# Mutating a minibinder against a bacterial mobilization protein

The target is a bacterial mobilization protein, or possibly one domain of it: MAKITKSEIRAAKESKTELFIRLGIPRIEKVLKSLRILGNCSNRNNYEYTPEQIDKMSIKLLDSLDKTIQKFHQTKKEQESFEF

The starting binder has this sequence: DDKEEEDEREYSRLRRRIRILRKLRRLKRRVRKLPDKYIKKLLFAIILVFIKFARRYFKHSYKKVKNPHVKKLIKKLLKKLKYLEKRVSKEIKD

Co-folded model of the target and the binder:
């Protein structure tokens, strides 16, 4: 019988897709939770802020999200394209 | 003088908000092109949060706008955000 290590058992149990689900999805859900908390904490009864501050905050958050999405579009293609 | 400064502030704010709409549309298009159904659904949920947030704040701003030309353009912007919200909500359901 072939000797099977603990590492090999773990690798056999989890695909790369399952790894992404296990690690990636909770991180996205944390982002959603943080956005909900931020939205709740922006109550005008408790805080003072200008429309300019809110617009600037919105742009910064959207730029950050755009950078994240861009990484999903460009990761392996950028490395492989250098061969051409 | 004071009126011209108020108009400049209202137009400057409007330009930034048009930029926010353009960024939301770009985000929707880029997320839609992703291959993974789970990733798309979660990212559309994030975009939907931003759309709802924008609609709330721009609607509040609409009430306070004094320049009638700017007010008309914000109303048009709000209609476009409402349409975008419907499109993204459909993507999450499907």
């Amino acid at each position: 019988m072939a000797k099977i290590t603990k590492s090999e058992i773990r690798a056999a149990k989890e695909s790369k897709t399952e790894l992404f689900i296990r690690l990636g999805i909770p991180r996205i859900e944390k982002v959603l939770k943080s956005l909900r908390i931020l939205g709740n904490c922006s109550n005008r009864n408790n805080y003072e802020y200008t429309p300019e501050q809110i617009d600037k905050m919105s742009i910064k958050l959207l730029d950050s999200l755009d950078k994240t999405i861009q990484k999903f579009h460009q990761t392996k293609k950028e490395q492989e394209s250098f061969e051409f | 003088d004071d009126k011209e400064e108020e108009d400049e502030r209202e137009y400057s704010r409007l330009r930034r908000r048009i930029r926010i709409l353009r960024k939301l549309r770009r985000l929707k298009r880029r997320v839609r092109k992703l291959p993974d159904k789970y990733i798309k659904k979660l990212l559309f949920a994030i975009i939907l949060v931003f759309i709802k947030f924008a609609r709330r704040y721009f609607k509040h701003s609409y009430k306070k706008v004094k320049n009638p030309h700017v007010k008309k353009l914000i109303k048009k912007l709000l209609k476009k955000l409402k349409y975008l919200e419907k499109r993204v909500s459909k993507e999450i359901k499907d």

All structures and outcomes here come from computation, not from measurements of binding.

1. What would you expect from changing the binder's arginine 30 to histidine and tyrosine 57 to histidine? Expect stronger binding, probably. In the first helix, Arg30 forms a salt bridge with target Asp66 and rests against Gln70. His30 loses the Gln70 contact and hydrogen bonds to Asp66 instead, while keeping a backbone hydrogen bond to target His73. In the second helix, His57 lies against target Ile54, as the tyrosine did. Neither mutation can be credited alone, but the pair becomes the template, the best design so far, on which the next step builds.

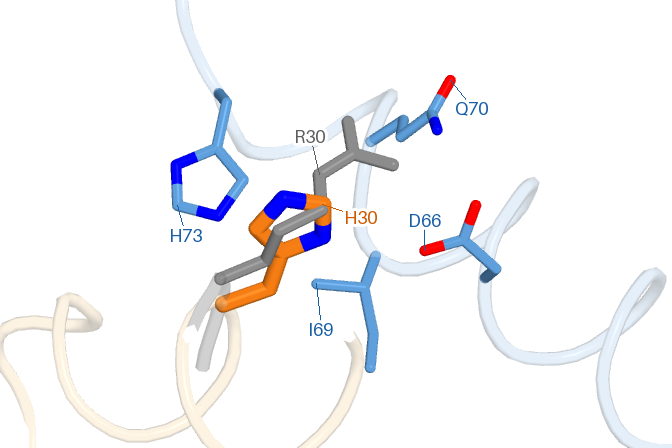
Arginine 30 to histidine near target Asp66, Ile69, Gln70 and His73, with the old side chain gray, the new one orange and target residues blue. Only one of the repeated predictions is pictured each time, with dashes for its possible hydrogen bonds; only those that persist from model to model count as bonds in the text.

2. Should histidine 60 to tyrosine be avoided? Not necessarily, since it is predicted to be neutral. Neither side chain at this second-helix position makes a lasting contact with the target, which may be why the swap matters so little. The template keeps His60.

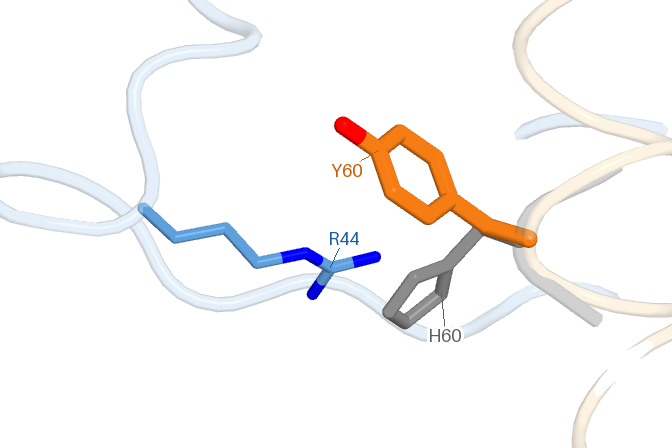
Histidine 60 to tyrosine, with target Arg44.

3. Do lysine 33 to arginine, isoleucine 46 to valine and histidine 60 to tyrosine together strengthen, weaken or preserve binding? They strengthen it, by this estimate. At the end of the first helix, Lys33 only grazes target His73, whereas Arg33 packs against it, as a flat guanidinium group can against a ring. Val46 keeps the isoleucine's contacts with target Val31 and Leu32, Tyr60 brushes target Arg44, and binder Phe53 picks up target Met57. The tyrosine alone was neutral, so the gain probably involves one or both of the others. All three enter the template.

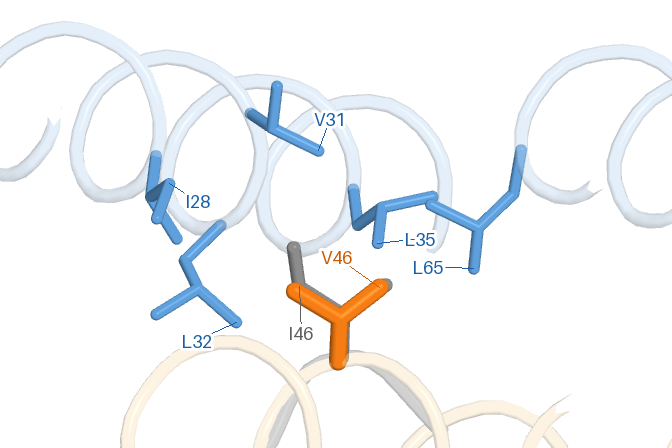
Isoleucine 46 to valine, among target Ile28, Val31, Leu32, Leu35 and Leu65.

4. With arginine 26 to phenylalanine and leucine 43 to tyrosine, does the binder become less sticky? Yes, in the prediction it does. Arg26, in the first helix, has a salt bridge with target Asp66, while Phe26 has no stable partner. In the second helix, Tyr43 keeps the leucine's contact with target Ile28 and also reaches Leu65, Ile69 and Phe72. Binder Val46 shifts from target Val31 to Leu65. The lost charge pair may outweigh the added packing, or the ring may crowd its neighbors. Both mutations are dropped.

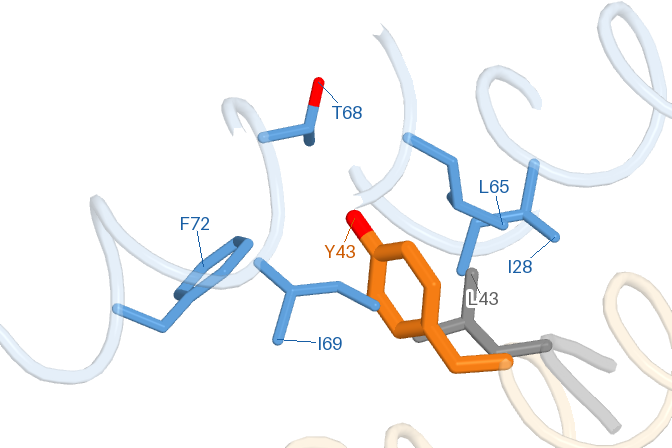
Leucine 43 to tyrosine, with target Ile28, Leu65, Ile69 and Phe72.

5. How does the tyrosine 62 to arginine variant compare with the template in affinity? It is predicted to fall short. Neither residue at this second-helix position holds a contact with the target. Elsewhere, binder Arg13 and Arg26 stop packing against target Pro51 and Asp66, respectively, and Val46 gains target Leu65. The effect seems indirect, and the contacts do not reveal its cause. Tyr62 stays.

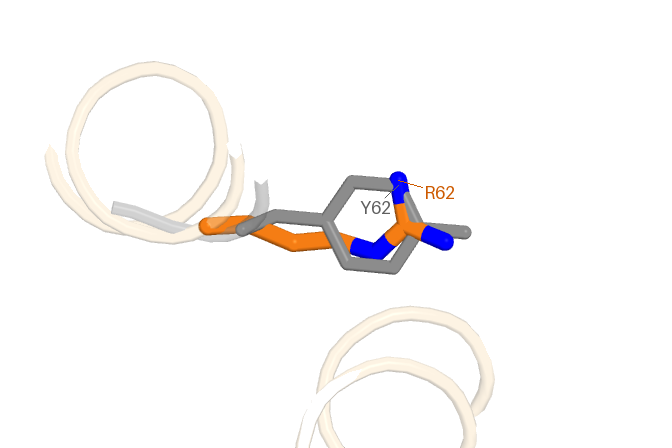
Tyrosine 62 to arginine, with no target residue near enough to show.

6. What would you expect from leucine 34 to tyrosine, tyrosine 38 to phenylalanine and valine 49 to isoleucine? Expect weaker binding, most likely. In the loop between the helices, Leu34 lies against target His73, but Tyr34 meets Phe72 instead. Phe38 keeps the contact with target Ile25. Val49 packs against target Leu35, whereas Ile49 merely skims Leu32, and binder Arg26 loses its packing against target Asp66. The larger side chains at 34 and 49 may fit less well, though neither is tested alone. The template is unchanged.

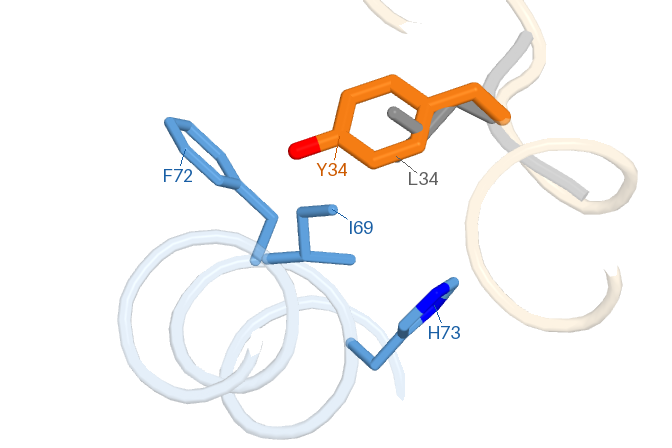
Leucine 34 to tyrosine, beside target Ile69, Phe72 and His73.

7. Is alanine 45 to asparagine a mutation to avoid? Not necessarily, as computed binding hardly moves. Both residues sit against target Leu32 from the second helix, although binder Arg26 again loses its packing against target Asp66. The position apparently has room for a small polar group but gains nothing from it. Ala45 remains.

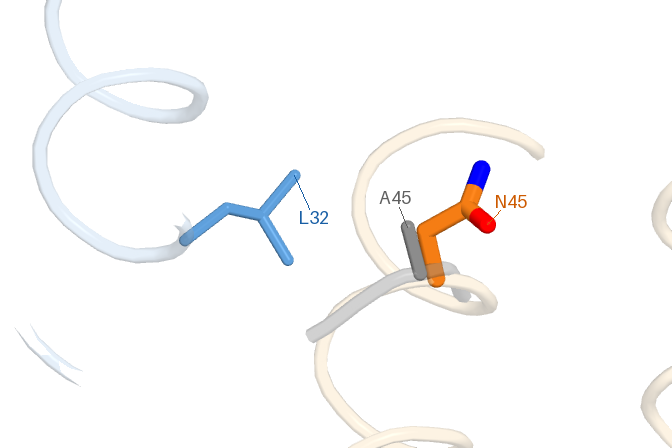
Alanine 45 to asparagine, next to target Leu32.

8. What is your best estimate of how tyrosine 38 to glutamine affects binding? The prediction is that it strengthens it. Near the start of the second helix, Gln38 rests on target Ile25 just as the tyrosine does. Binder Arg13 and Val31 actually lose packing against target Pro51 and Ile69, respectively, so the contacts do not explain the gain. A flexible polar side chain may simply suit this edge of the interface better than a ring. Gln38 joins the template.

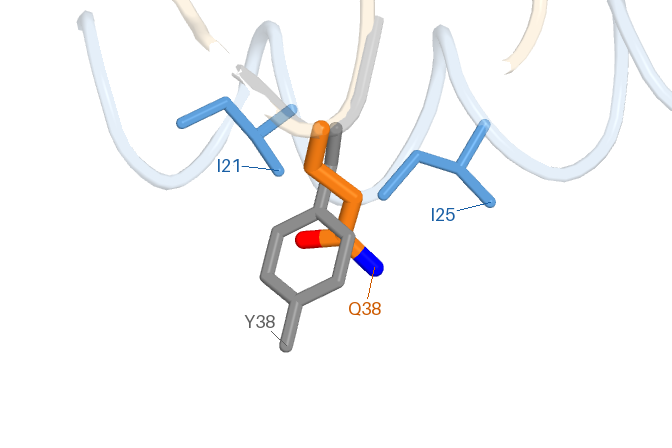
Tyrosine 38 to glutamine, with target Ile21 and Ile25.

9. Do leucine 27 to tyrosine and valine 31 to phenylalanine make the binder less sticky? Yes, far less in the prediction, which no longer places the binder reliably on the target. In the template's first helix, Leu27 nestles against target Leu62, Leu65 and Asp66, and Val31 lightly touches Ile69. Aromatic rings on successive turns may be too bulky to let the helices meet, but without a trustworthy structure that is only a guess. Neither is kept.

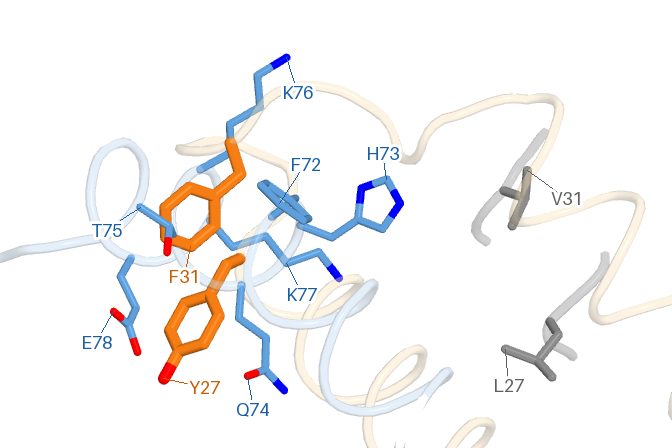
Leucine 27 to tyrosine and valine 31 to phenylalanine, with the variant overlaid on the earlier design's pose and target Phe72 through Glu78 drawn.

10. How does a variant with aspartate 36 to glutamate and leucine 43 to isoleucine compare with the template? Its predicted affinity falls far short, and its position on the target is uncertain. In the template, Asp36 in the loop touches target Ile21, and Leu43 touches target Ile28. Both swaps look mild, but glutamate carries its charge farther out, and isoleucine branches closer to the helix backbone. Either could disturb the fit. Both are discarded.

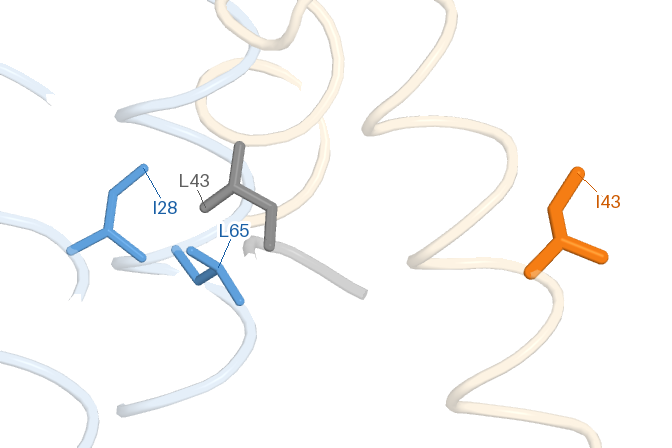
Leucine 43 to isoleucine, with the variant overlaid on the earlier design's pose near target Ile28 and Leu65.

11. What would you expect from arginine 17 to leucine? Expect binding to weaken, probably. Arg17, in the first helix, packs against target Asp55 and forms a salt bridge with it. Leu17 hardly reaches that residue and has no charge to offer. Binder Arg13, Ile20 and Val31 gain packing against target Pro51, Ser58 and Ile69, respectively, but this apparently cannot replace the charge pair. Arg17 stays.

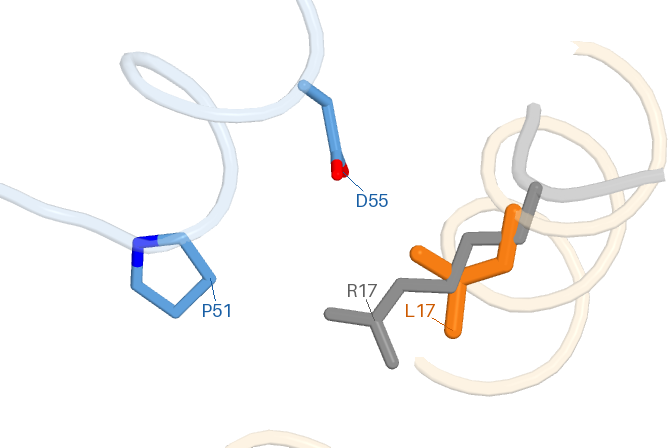
Arginine 17 to leucine, near target Pro51 and Asp55.

12. Should aspartate 36 to asparagine and aspartate 94 to serine be avoided? No, together they boost predicted binding. Asn36 keeps the loop's contact with target Ile21, and binder Arg13 regains target Pro51. Position 94, the binder's last residue, has no lasting target contact before or after. A neutral amide may sit more comfortably beside hydrophobic Ile21 than a carboxylate does, though both mutations remove negative charge and their effects cannot be separated. The template takes both.

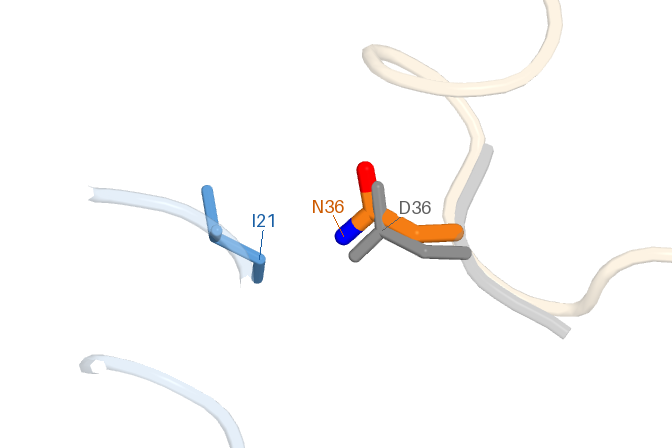
Aspartate 36 to asparagine, beside target Ile21.

13. Would you estimate that arginine 17 to leucine with arginine 33 to leucine strengthens, weakens or preserves binding? It weakens it greatly, by this estimate. Leu17 again gives up the salt bridge with target Asp55, and Leu33 only brushes target His73, where the arginine packed. Binder Arg16 turns from target Lys56 to pair with Asp55, and binder Ile20 moves from Asp55 to Ser58, without rescuing the design. The drop is larger than with Leu17 alone on the previous template, perhaps because both ends of the first helix now loosen. Both arginines remain.

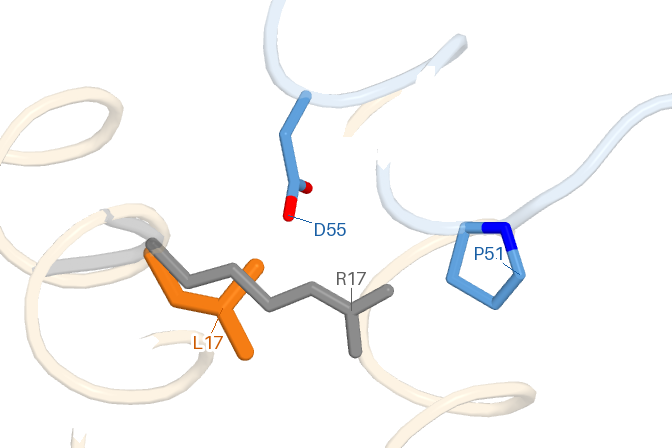
Arginine 17 to leucine in this variant, with target Pro51 and Asp55.

14. With leucine 24 to alanine, phenylalanine 58 to isoleucine and tyrosine 60 to leucine, does the binder become less sticky? Yes, the prediction is for less stickiness. In the first helix, Leu24 packs against target Leu62, which Ala24 scarcely reaches. Ile58 loses the phenylalanine's faint touch on target Asp55, and Leu60 loses the tyrosine's packing against target Arg44. Binder Leu27 and Val49 also let go of target Leu62 and Leu35, respectively. Despite some new contacts elsewhere, thinner hydrophobic packing is a plausible cause. None of the three is kept.

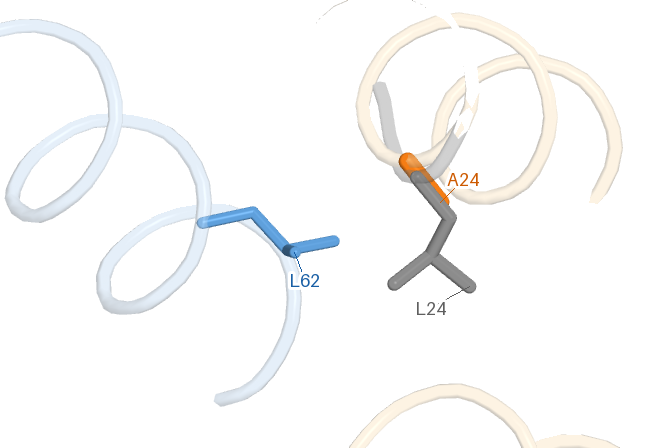
Leucine 24 to alanine, facing target Leu62.

15. How does leucine 27 to valine with arginine 33 to leucine measure up to the template? It matches it closely in predicted affinity. Val27 loses target Leu62 but holds Leu65 and Asp66, while binder Lys23 adds packing against target Asp63. Leu33 again makes only light contact with target His73. This suggests that position 27 can shrink a little and that Arg33 is dispensable here, with Arg17 in place. The template stays as it is.

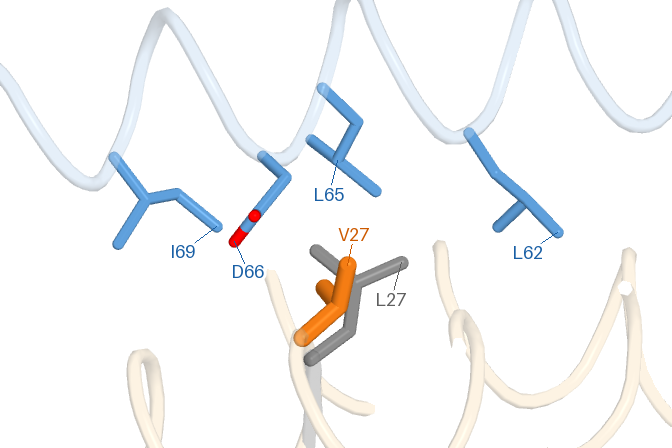
Leucine 27 to valine, with target Leu62, Leu65, Asp66 and Ile69.

16. What would you expect from leucine 27 to alanine, histidine 30 to asparagine and phenylalanine 50 to proline? Weaker binding is the expectation. Of the leucine's partners, Ala27 retains only a glancing contact with target Leu65. Asn30 keeps the hydrogen bonds to target Asp66 and His73 but loses the one His30 now makes to Gln70. Pro50 keeps target Leu62 but gives up Leu35 and Leu61, and a proline can also distort the second helix. Any of these could contribute, and all are dropped.

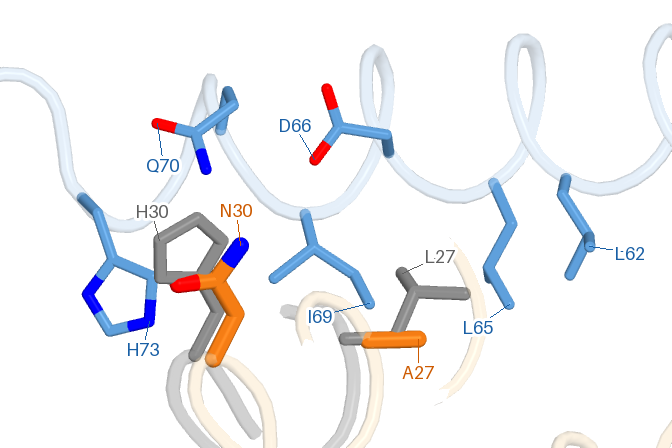
Histidine 30 to asparagine and leucine 27 to alanine, with target Leu62, Leu65, Asp66, Gln70 and His73.

The best design overall comes from step 12 and is predicted to bind far better than the start, with a confidently modelled interface. It carries His30, Arg33, Asn36, Gln38, Val46, His57, Tyr60 and Ser94.

Its sequence is: DDKEEEDEREYSRLRRRIRILRKLRRLKRHVRRLPNKQIKKLLFAVILVFIKFARRHFKYSYKKVKNPHVKKLIKKLLKKLKYLEKRVSKEIKS

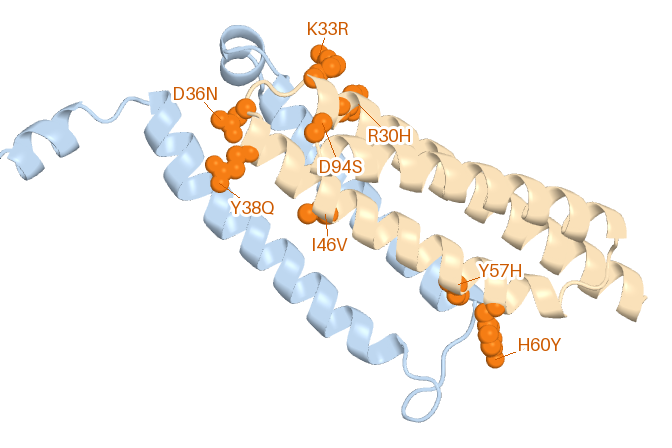
The final complex, with the target pale blue, the binder pale orange and side chains that differ from the start shown as orange spheres.

For this target, the predictions favor two helices that cover a hydrophobic surface and meet its acidic border with positive charges. In the first helix, binder Arg13, Arg17, Lys23 and Arg26 pair with target Glu52, Asp55, Asp63 and Asp66, respectively, and the evidence is most direct for Arg17. Binder positions 20, 24, 27 and 31 suit medium aliphatic side chains against target Ile59, Leu62, Leu65 and Ile69. Histidine at 30 supplies hydrogen bonds to target Asp66, Gln70 and His73.

In the second helix, binder Ile39, Leu42, Leu43, Val46 and Val49 cover the target's hydrophobic stretch from Ile25 to Leu35. The rings of binder Phe50 and Phe53 reach target Leu61 and Met57, respectively, and His57 hydrogen bonds to target Asp55. Around the loop, the predictions favor neutral amides: glutamine at 38 and, less certainly, asparagine at 36.

The clearest mutations to avoid are leucine at 17 and arginine at 62. With less certainty, because they were tested in combinations, the predictions also discourage rings at 26, 27, 31 and 34, alanine at 24 or 27, proline at 50, glutamate at 36 and replacing Leu43.